Client: The target is a surface-adhesin protein E-like domain-containing protein from an unclassified Dysgonomonas.

Target sequence: MHKILFSFVFIFTTFLTYAQNTIDDKWKLFAVTEDGVEVYLDTTSIKRVNNEYRVLSKKVYATALAKENYKETFVAAFSKTEKKPEKVAKKMKRWDDLAYTIVEYSFDCLNKRFRTLTITDYSSKNKEIVKTKTPKNRGWTNIEGDDMGDLMRFFVCDYEQ

Starting nanobody, numbered sequentially along the chain: QVQLQESGGGLVQAGGSLRLSCAASGNTSSINFMGWYRQAPGKEREFVAGIFFDIPIYADSVKGRFTISRDNAKNTVYLQMNSLKPEDTAVYYCAAFIATENKFYWGQGTQVTVSS

Predicted starting complex, target first:
Amino acid sequence: MHKILFSFVFIFTTFLTYAQNTIDDKWKLFAVTEDGVEVYLDTTSIKRVNNEYRVLSKKVYATALAKENYKETFVAAFSKTEKKPEKVAKKMKRWDDLAYTIVEYSFDCLNKRFRTLTITDYSSKNKEIVKTKTPKNRGWTNIEGDDMGDLMRFFVCDYEQ
Amino acid sequence: QVQLQESGGGLVQAGGSLRLSCAASGNTSSINFMGWYRQAPGKEREFVAGIFFDIPIYADSVKGRFTISRDNAKNTVYLQMNSLKPEDTAVYYCAAFIATENKFYWGQGTQVTVSS
Repeated sequence: MHKILFSFVFIFTTFLTYAQNTIDDKWKLFAVTEDGVEVYLDTTSIKRVNNEYRVLSKKVYATALAKENYKETFVAAFSKTEKKPEKVAKKMKRWDDLAYTIVEYSFDCLNKRFRTLTITDYSSKNKEIVKTKTPKNRGWTNIEGDDMGDLMRFFVCDYEQ
Repeated sequence: QVQLQESGGGLVQAGGSLRLSCAASGNTSSINFMGWYRQAPGKEREFVAGIFFDIPIYADSVKGRFTISRDNAKNTVYLQMNSLKPEDTAVYYCAAFIATENKFYWGQGTQVTVSS
């Protein structure tokens, strides 16, 4: 009786761990930046749309420095049109609970280039803070050989063939 | 830090086969890519084959002729090269990408020479 209860508890704990790992397995760690942004790819999100391949990435701001650096880009943008620092700070309160960003990339496999389609910032409660869309036919980045961009291209462009 | 050690290069006749090995040692826990690049004299280094997110990927020039495999217990990847051609002649470099360092590590290279 006691041995059966102990074994059952062990098996149940193993199932919970596998289930959580299976859910988390779609997010594969791609890289960690110097300031502590953890960059994941969702390997189950790869899909062909017309002549391009799309993939989702998740950026987790794992350090205060990572959050600060990302938020600085919005401070700079707001300061172009708002002269009063206290009004910029008020606009920035939307990002007080910034936890992660979802980025949709599109790969042009034939021309070895990629672009960002959307960027969506999320809170720790999974609430959308802001969503930004890249204008059509803009923001292309050429992929150079022997770097992570080229590996991502090979992975994304061949994944569903 | 990660160290990569290649082996298995050499001289072979066209149509022949070779098997390369690359063993990783050191802090290997966050390797998300391990594989092979090659560089012929006067040319830029190019991707050959590797395992990225546990999935084999290949350059078009080697598909159907080369096979990448991995022994996770040994942190070792193998490149089986069949139907070798003179244009496969190059120094073959093992490469690993360490996600937590955002950095490639490279081996010293092993020469593969395919004679006609």

Consultant: All structures and outcomes here are model predictions, and none has been measured experimentally.

Client: What happens with N32W, F33K and Y58Q in the nanobody?

Consultant: Computed binding goes down sharply, and no reliable pose emerges. In CDR1, Asn32 originally hydrogen-bonds to the backbone of target Leu29 and Phe30, while Phe33 rests on target Leu151. Tyr58 in CDR2 only grazes the target. A charge beside that leucine may be costly, but the three edits cannot be separated.

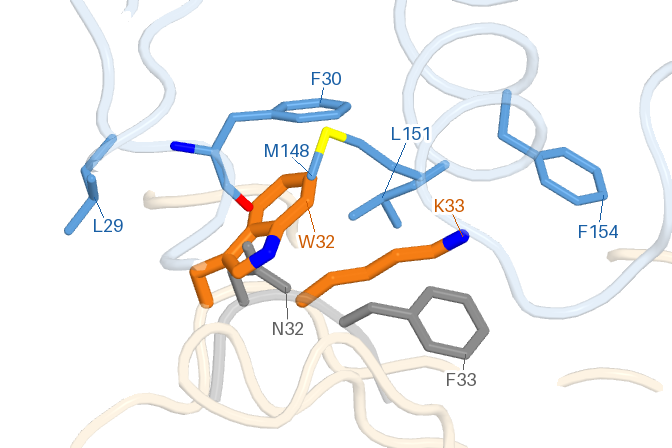
N32W and F33K near target Leu29, Phe30 and Leu151, with old side chains gray, new ones orange and target residues blue. The close-ups each come from a single predicted structure, whose polar contacts are dashed; the text goes by what most predictions agree on, which may be fewer bonds.

Client: What about F52I, I55R and T100L?

Consultant: These are predicted to improve binding, and this variant becomes the working design. In CDR2, Ile52 keeps only target Phe155 of the four residues Phe52 touched. Arg55 gives up target Tyr159 but stays against Phe155 and hydrogen-bonds to its backbone. In CDR3, Leu100 packs against target Leu29, which threonine only brushed. The new bond and nonpolar contact may outweigh the losses.

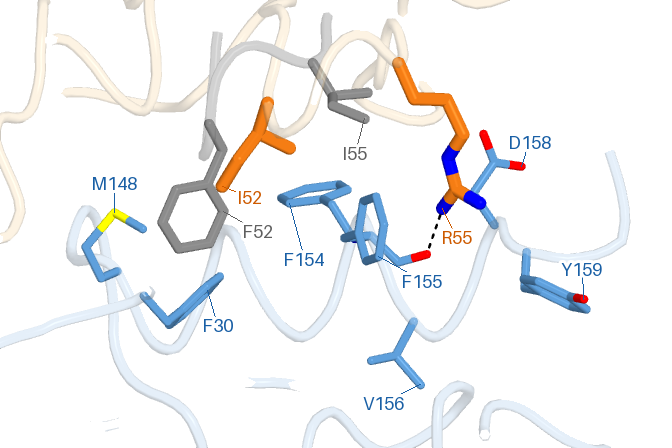
F52I and I55R near target Phe30, Met148, Phe155 and Tyr159.

Client: And T28I with P56R?

Consultant: Computed binding is essentially unchanged, so the working design stays. Binder position 28 has no lasting target contact with either side chain, and position 56 only skims target Asp158 as proline or arginine. The pose shifts, trading some contacts for others.

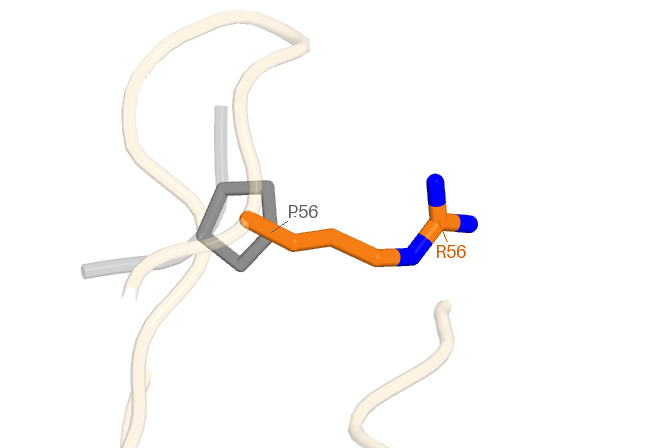
P56R, with no target residue close enough to be drawn.

Client: How do L100F and N102Y fare in CDR3?

Consultant: The pair is predicted to impair binding and is not kept. Phe100 reaches target Val32 as well as Leu29. Tyr102 lies against target Ala31 and Met148, but loses the hydrogen bond Asn102 made to the Val32 backbone. Added aromatic packing may not repay that loss and the weakened framework contacts.

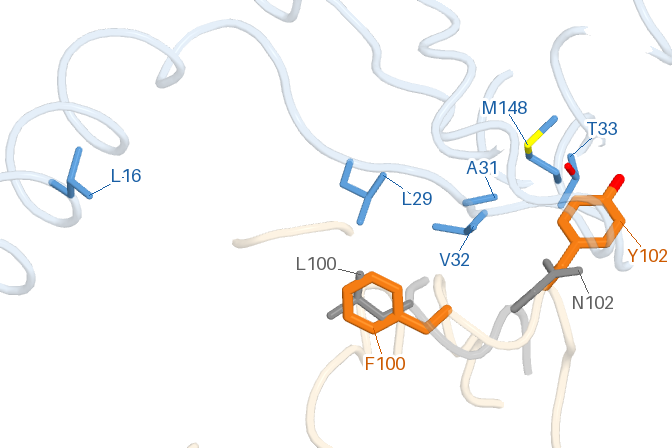
L100F and N102Y near target Leu29, Ala31, Val32 and Met148.

Client: What do N32M and M34R do in CDR1?

Consultant: Computed binding goes up, and both join the working design. Met32 exchanges asparagine's hydrogen bond to the target Leu29 backbone for packing against target Phe30 and Leu151, a plausible fit for a flexible, nonpolar side chain. Binder position 34 makes no stable target contact before or after. That points toward Met32, though neither edit appears alone.

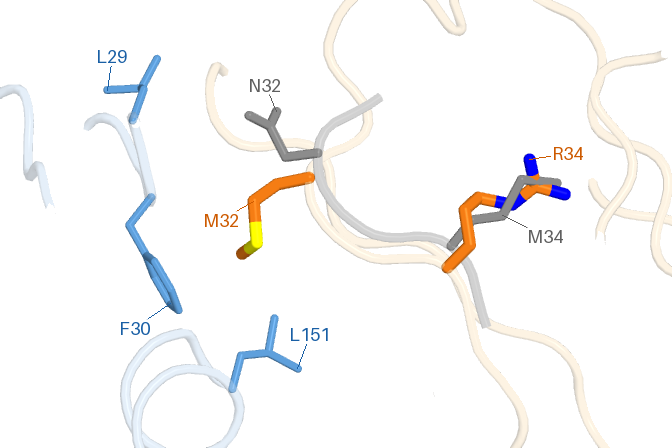
N32M and M34R with target Leu29, Phe30 and Leu151.

Client: Suppose CDR2 takes I52K, F53W and I57F.

Consultant: Computed binding goes down steeply, with no dependable pose. In the working design, Ile52 touches target Leu151 and Phe155, Phe53 spans a patch including target Lys28, Leu29, Phe30 and Phe155, and Ile57 meets target Phe154, Phe155 and Asp158. A charge and two larger side chains may not fit this mostly hydrophobic surface.

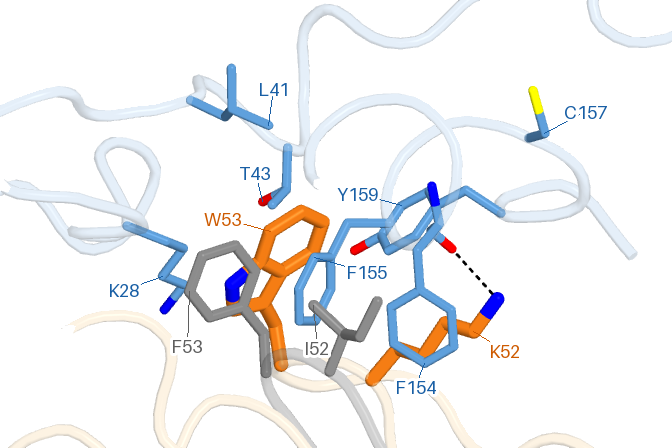
I52K and F53W near target Lys28, Leu41, Phe154 and Phe155.

Client: What about F97L and E101Y in CDR3?

Consultant: They are predicted to impair binding severely. Leu97 keeps target Met148 and Leu151 but loses Ala31, which Phe97 reached. Where Glu101 hardly touched, Tyr101 forms a backbone hydrogen bond with target Val32 and packs against target Thr33 and Glu34. Binder Met32 also leaves Leu151. Packing around that leucine may matter more than the additions along the strand.

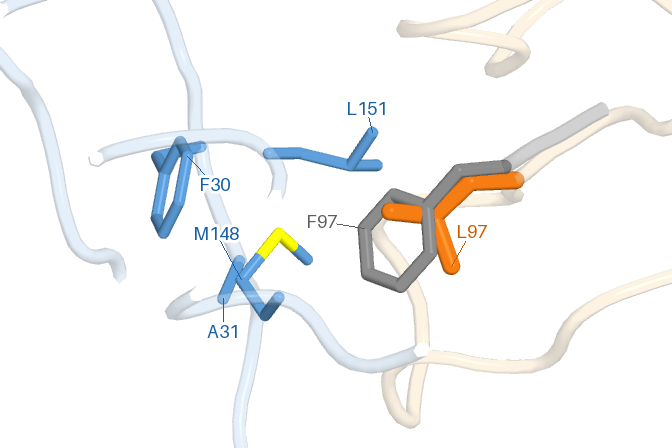
F97L near target Phe30, Ala31, Met148 and Leu151.

Client: And R55F, I57W and N102V?

Consultant: Computed binding goes far down, and the model finds no trustworthy pose. Phenylalanine cannot make the side-chain hydrogen bond Arg55 offers the target Phe155 backbone, and tryptophan may crowd the spot Ile57 fills by target Phe154. Binder Asn102 has only faint contacts to lose here.

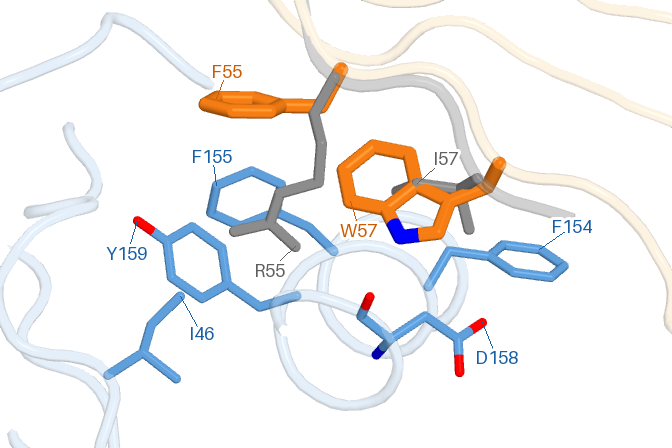
R55F and I57W near target Phe154, Phe155, Asp158 and Tyr159.

Client: What if P56R is paired with I98L?

Consultant: This combination is predicted to improve binding, so both enter the working design. Arg56, like proline, only grazes target Asp158, and CDR3 position 98 has no persistent target contact either way. Elsewhere, binder Ile52 gains target Phe30 and binder Asn102 gains target Ala31, while binder Phe53 loses target Leu41 and Thr43. The contacts do not clearly explain the gain.

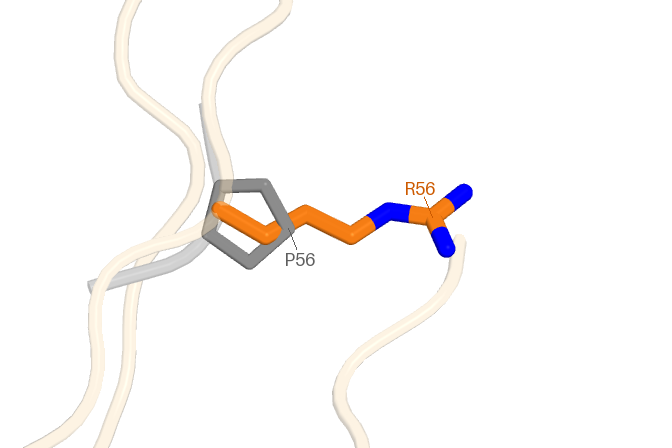
P56R, with no target residue near enough to show.

Client: How about F97L, A99L and N102V?

Consultant: A large drop in computed binding follows, without a credible pose. Binder Phe97 and Asn102 both contact target Ala31 in the working design, while Ala99 touches target Leu29 and pairs its backbone with target Val32. Leucine could be too bulky for that close approach, although F97L also appeared in an earlier steep decline.

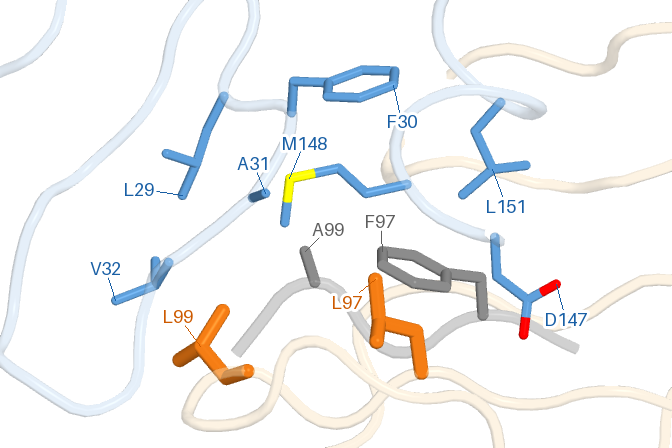
F97L and A99L near target Leu29, Ala31, Val32 and Met148.

Client: What comes of F33W, I52T and F104I?

Consultant: Together they are predicted to impair binding greatly, and no convincing pose remains. All three original side chains touch target Leu151, with CDR3's Phe104 also covering target Asp146 and Asp147. Enlarging one, making another polar and shrinking the third probably disrupts their shared fit.

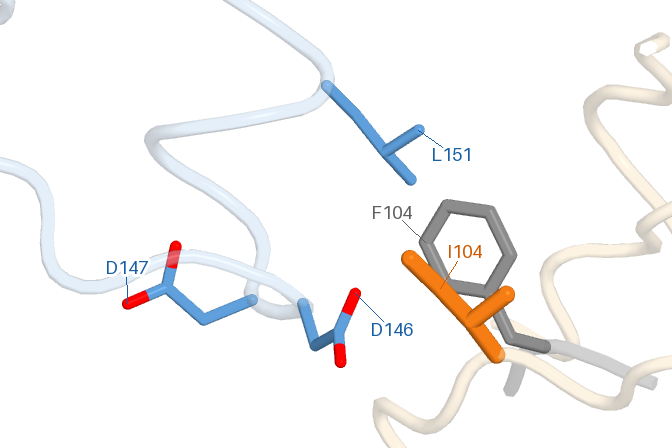
F104I near target Asp146, Asp147 and Leu151.

Client: And F33D with F53R?

Consultant: Computed binding goes down heavily, and the pose is too uncertain to read. Charges replace the rings that cover target Leu151 and the patch around target Phe30 and Phe155. Burying a charge costs its favorable contact with water, which may explain the result.

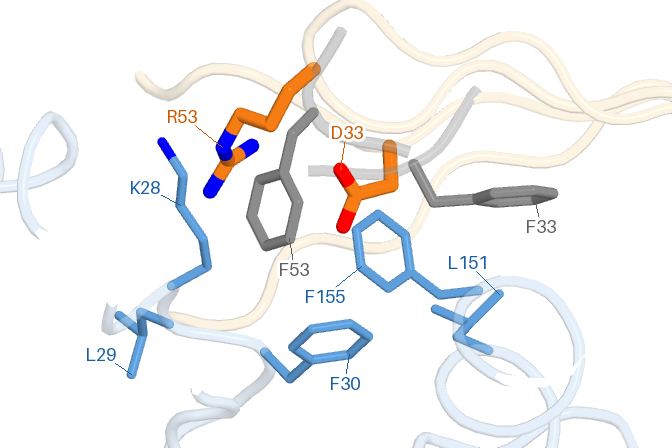
F33D and F53R laid onto the earlier design's pose, near target Lys28, Phe30, Leu151 and Phe155.

Client: What about F53N and F104W?

Consultant: The variant is predicted to impair binding badly and yields no reliable pose. Asparagine offers little of Phe53's nonpolar surface to target Phe30 and Phe155, and tryptophan may be too large for Phe104's place by target Leu151. Either could be responsible.

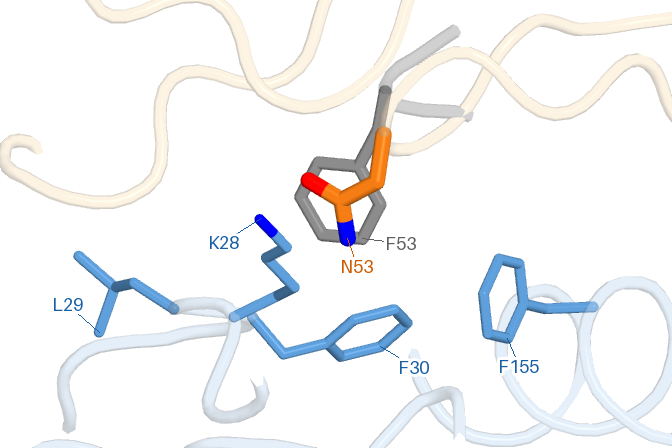
F53N near target Lys28, Leu29, Phe30 and Phe155.

Client: How do I57Y, L100S and N102G turn out?

Consultant: Computed binding goes down by a wide margin. Tyr57 adds target Phe155 to isoleucine's contacts with Phe154 and Asp158, while binder Arg55 moves its hydrogen bond and packing from Phe155 to target Tyr159. Ser100, like leucine, scarcely touches the target. Gly102 trades packing on target Ala31 for a backbone hydrogen bond with target Val32, and binder Met32 loses target Leu151. The tyrosine may displace Arg55, and glycine may loosen CDR3.

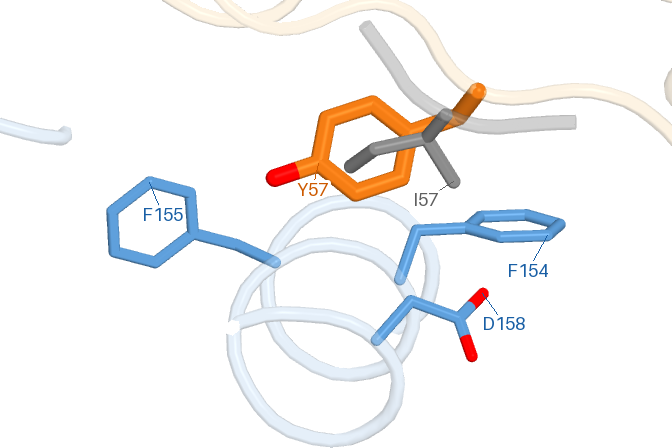
I57Y near target Phe154, Phe155 and Asp158.

Client: And F53L with F104G?

Consultant: These are predicted to impair binding strongly. Leu53 retains target Lys28, Phe30 and Phe155 but loses Leu29. Gly104, lacking a side chain, gives up target Asp146, Asp147 and Leu151. Binder Ile52 and Phe97 also shed contacts, suggesting a loosened hydrophobic cluster that a new salt bridge from binder Lys63 to target Asp158 cannot offset.

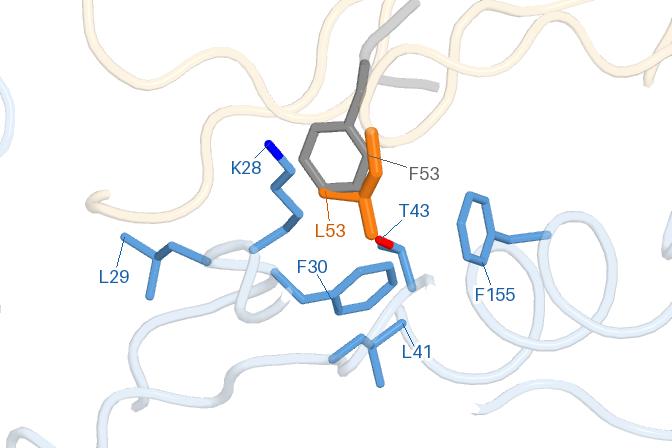
F53L near target Lys28, Leu29, Phe30 and Phe155.

Client: Which design is best overall?

Consultant: The working design carrying N32M, M34R, F52I, I55R, P56R, I98L and T100L. Its computed binding is far above the start's, and its interface is confidently predicted.

Final sequence: QVQLQESGGGLVQAGGSLRLSCAASGNTSSIMFRGWYRQAPGKEREFVAGIIFDRRIYADSVKGRFTISRDNAKNTVYLQMNSLKPEDTAVYYCAAFLALENKFYWGQGTQVTVSS

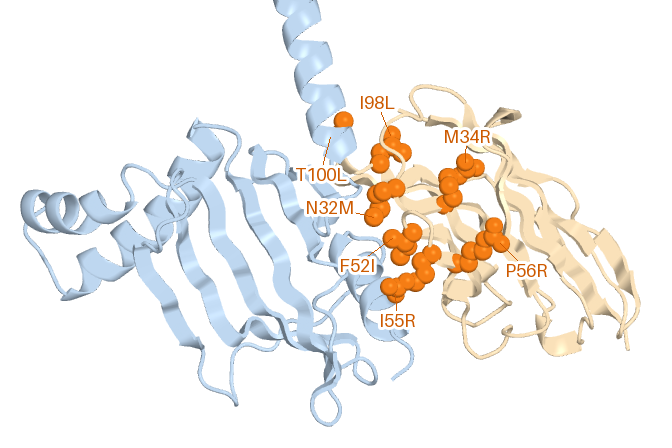
The final complex, with the target pale blue, the binder pale orange and side chains that differ from the start as orange spheres.

Client: So what does this target want from a binder?

Consultant: The predictions favor nonpolar coverage of the target's strand residues Leu29, Phe30 and Ala31 and its helical residues Met148, Leu151, Phe154 and Phe155. On the binder, that means phenylalanine at 33, 53, 97 and 104, methionine at 32, and isoleucine at 52 and 57. Polar contacts complete the interface: binder Arg55 bonds to the target Phe155 backbone, small Ala99 pairs with the target Val32 backbone, and framework Arg45 forms a salt bridge with target Asp146.

They disfavor charged or polar side chains at binder positions 33, 52 and 53, aromatic rings at 57, and replacing those four phenylalanines or Asn102. Every variant combines edits, so these are patterns across variants, and no single substitution's effect is established.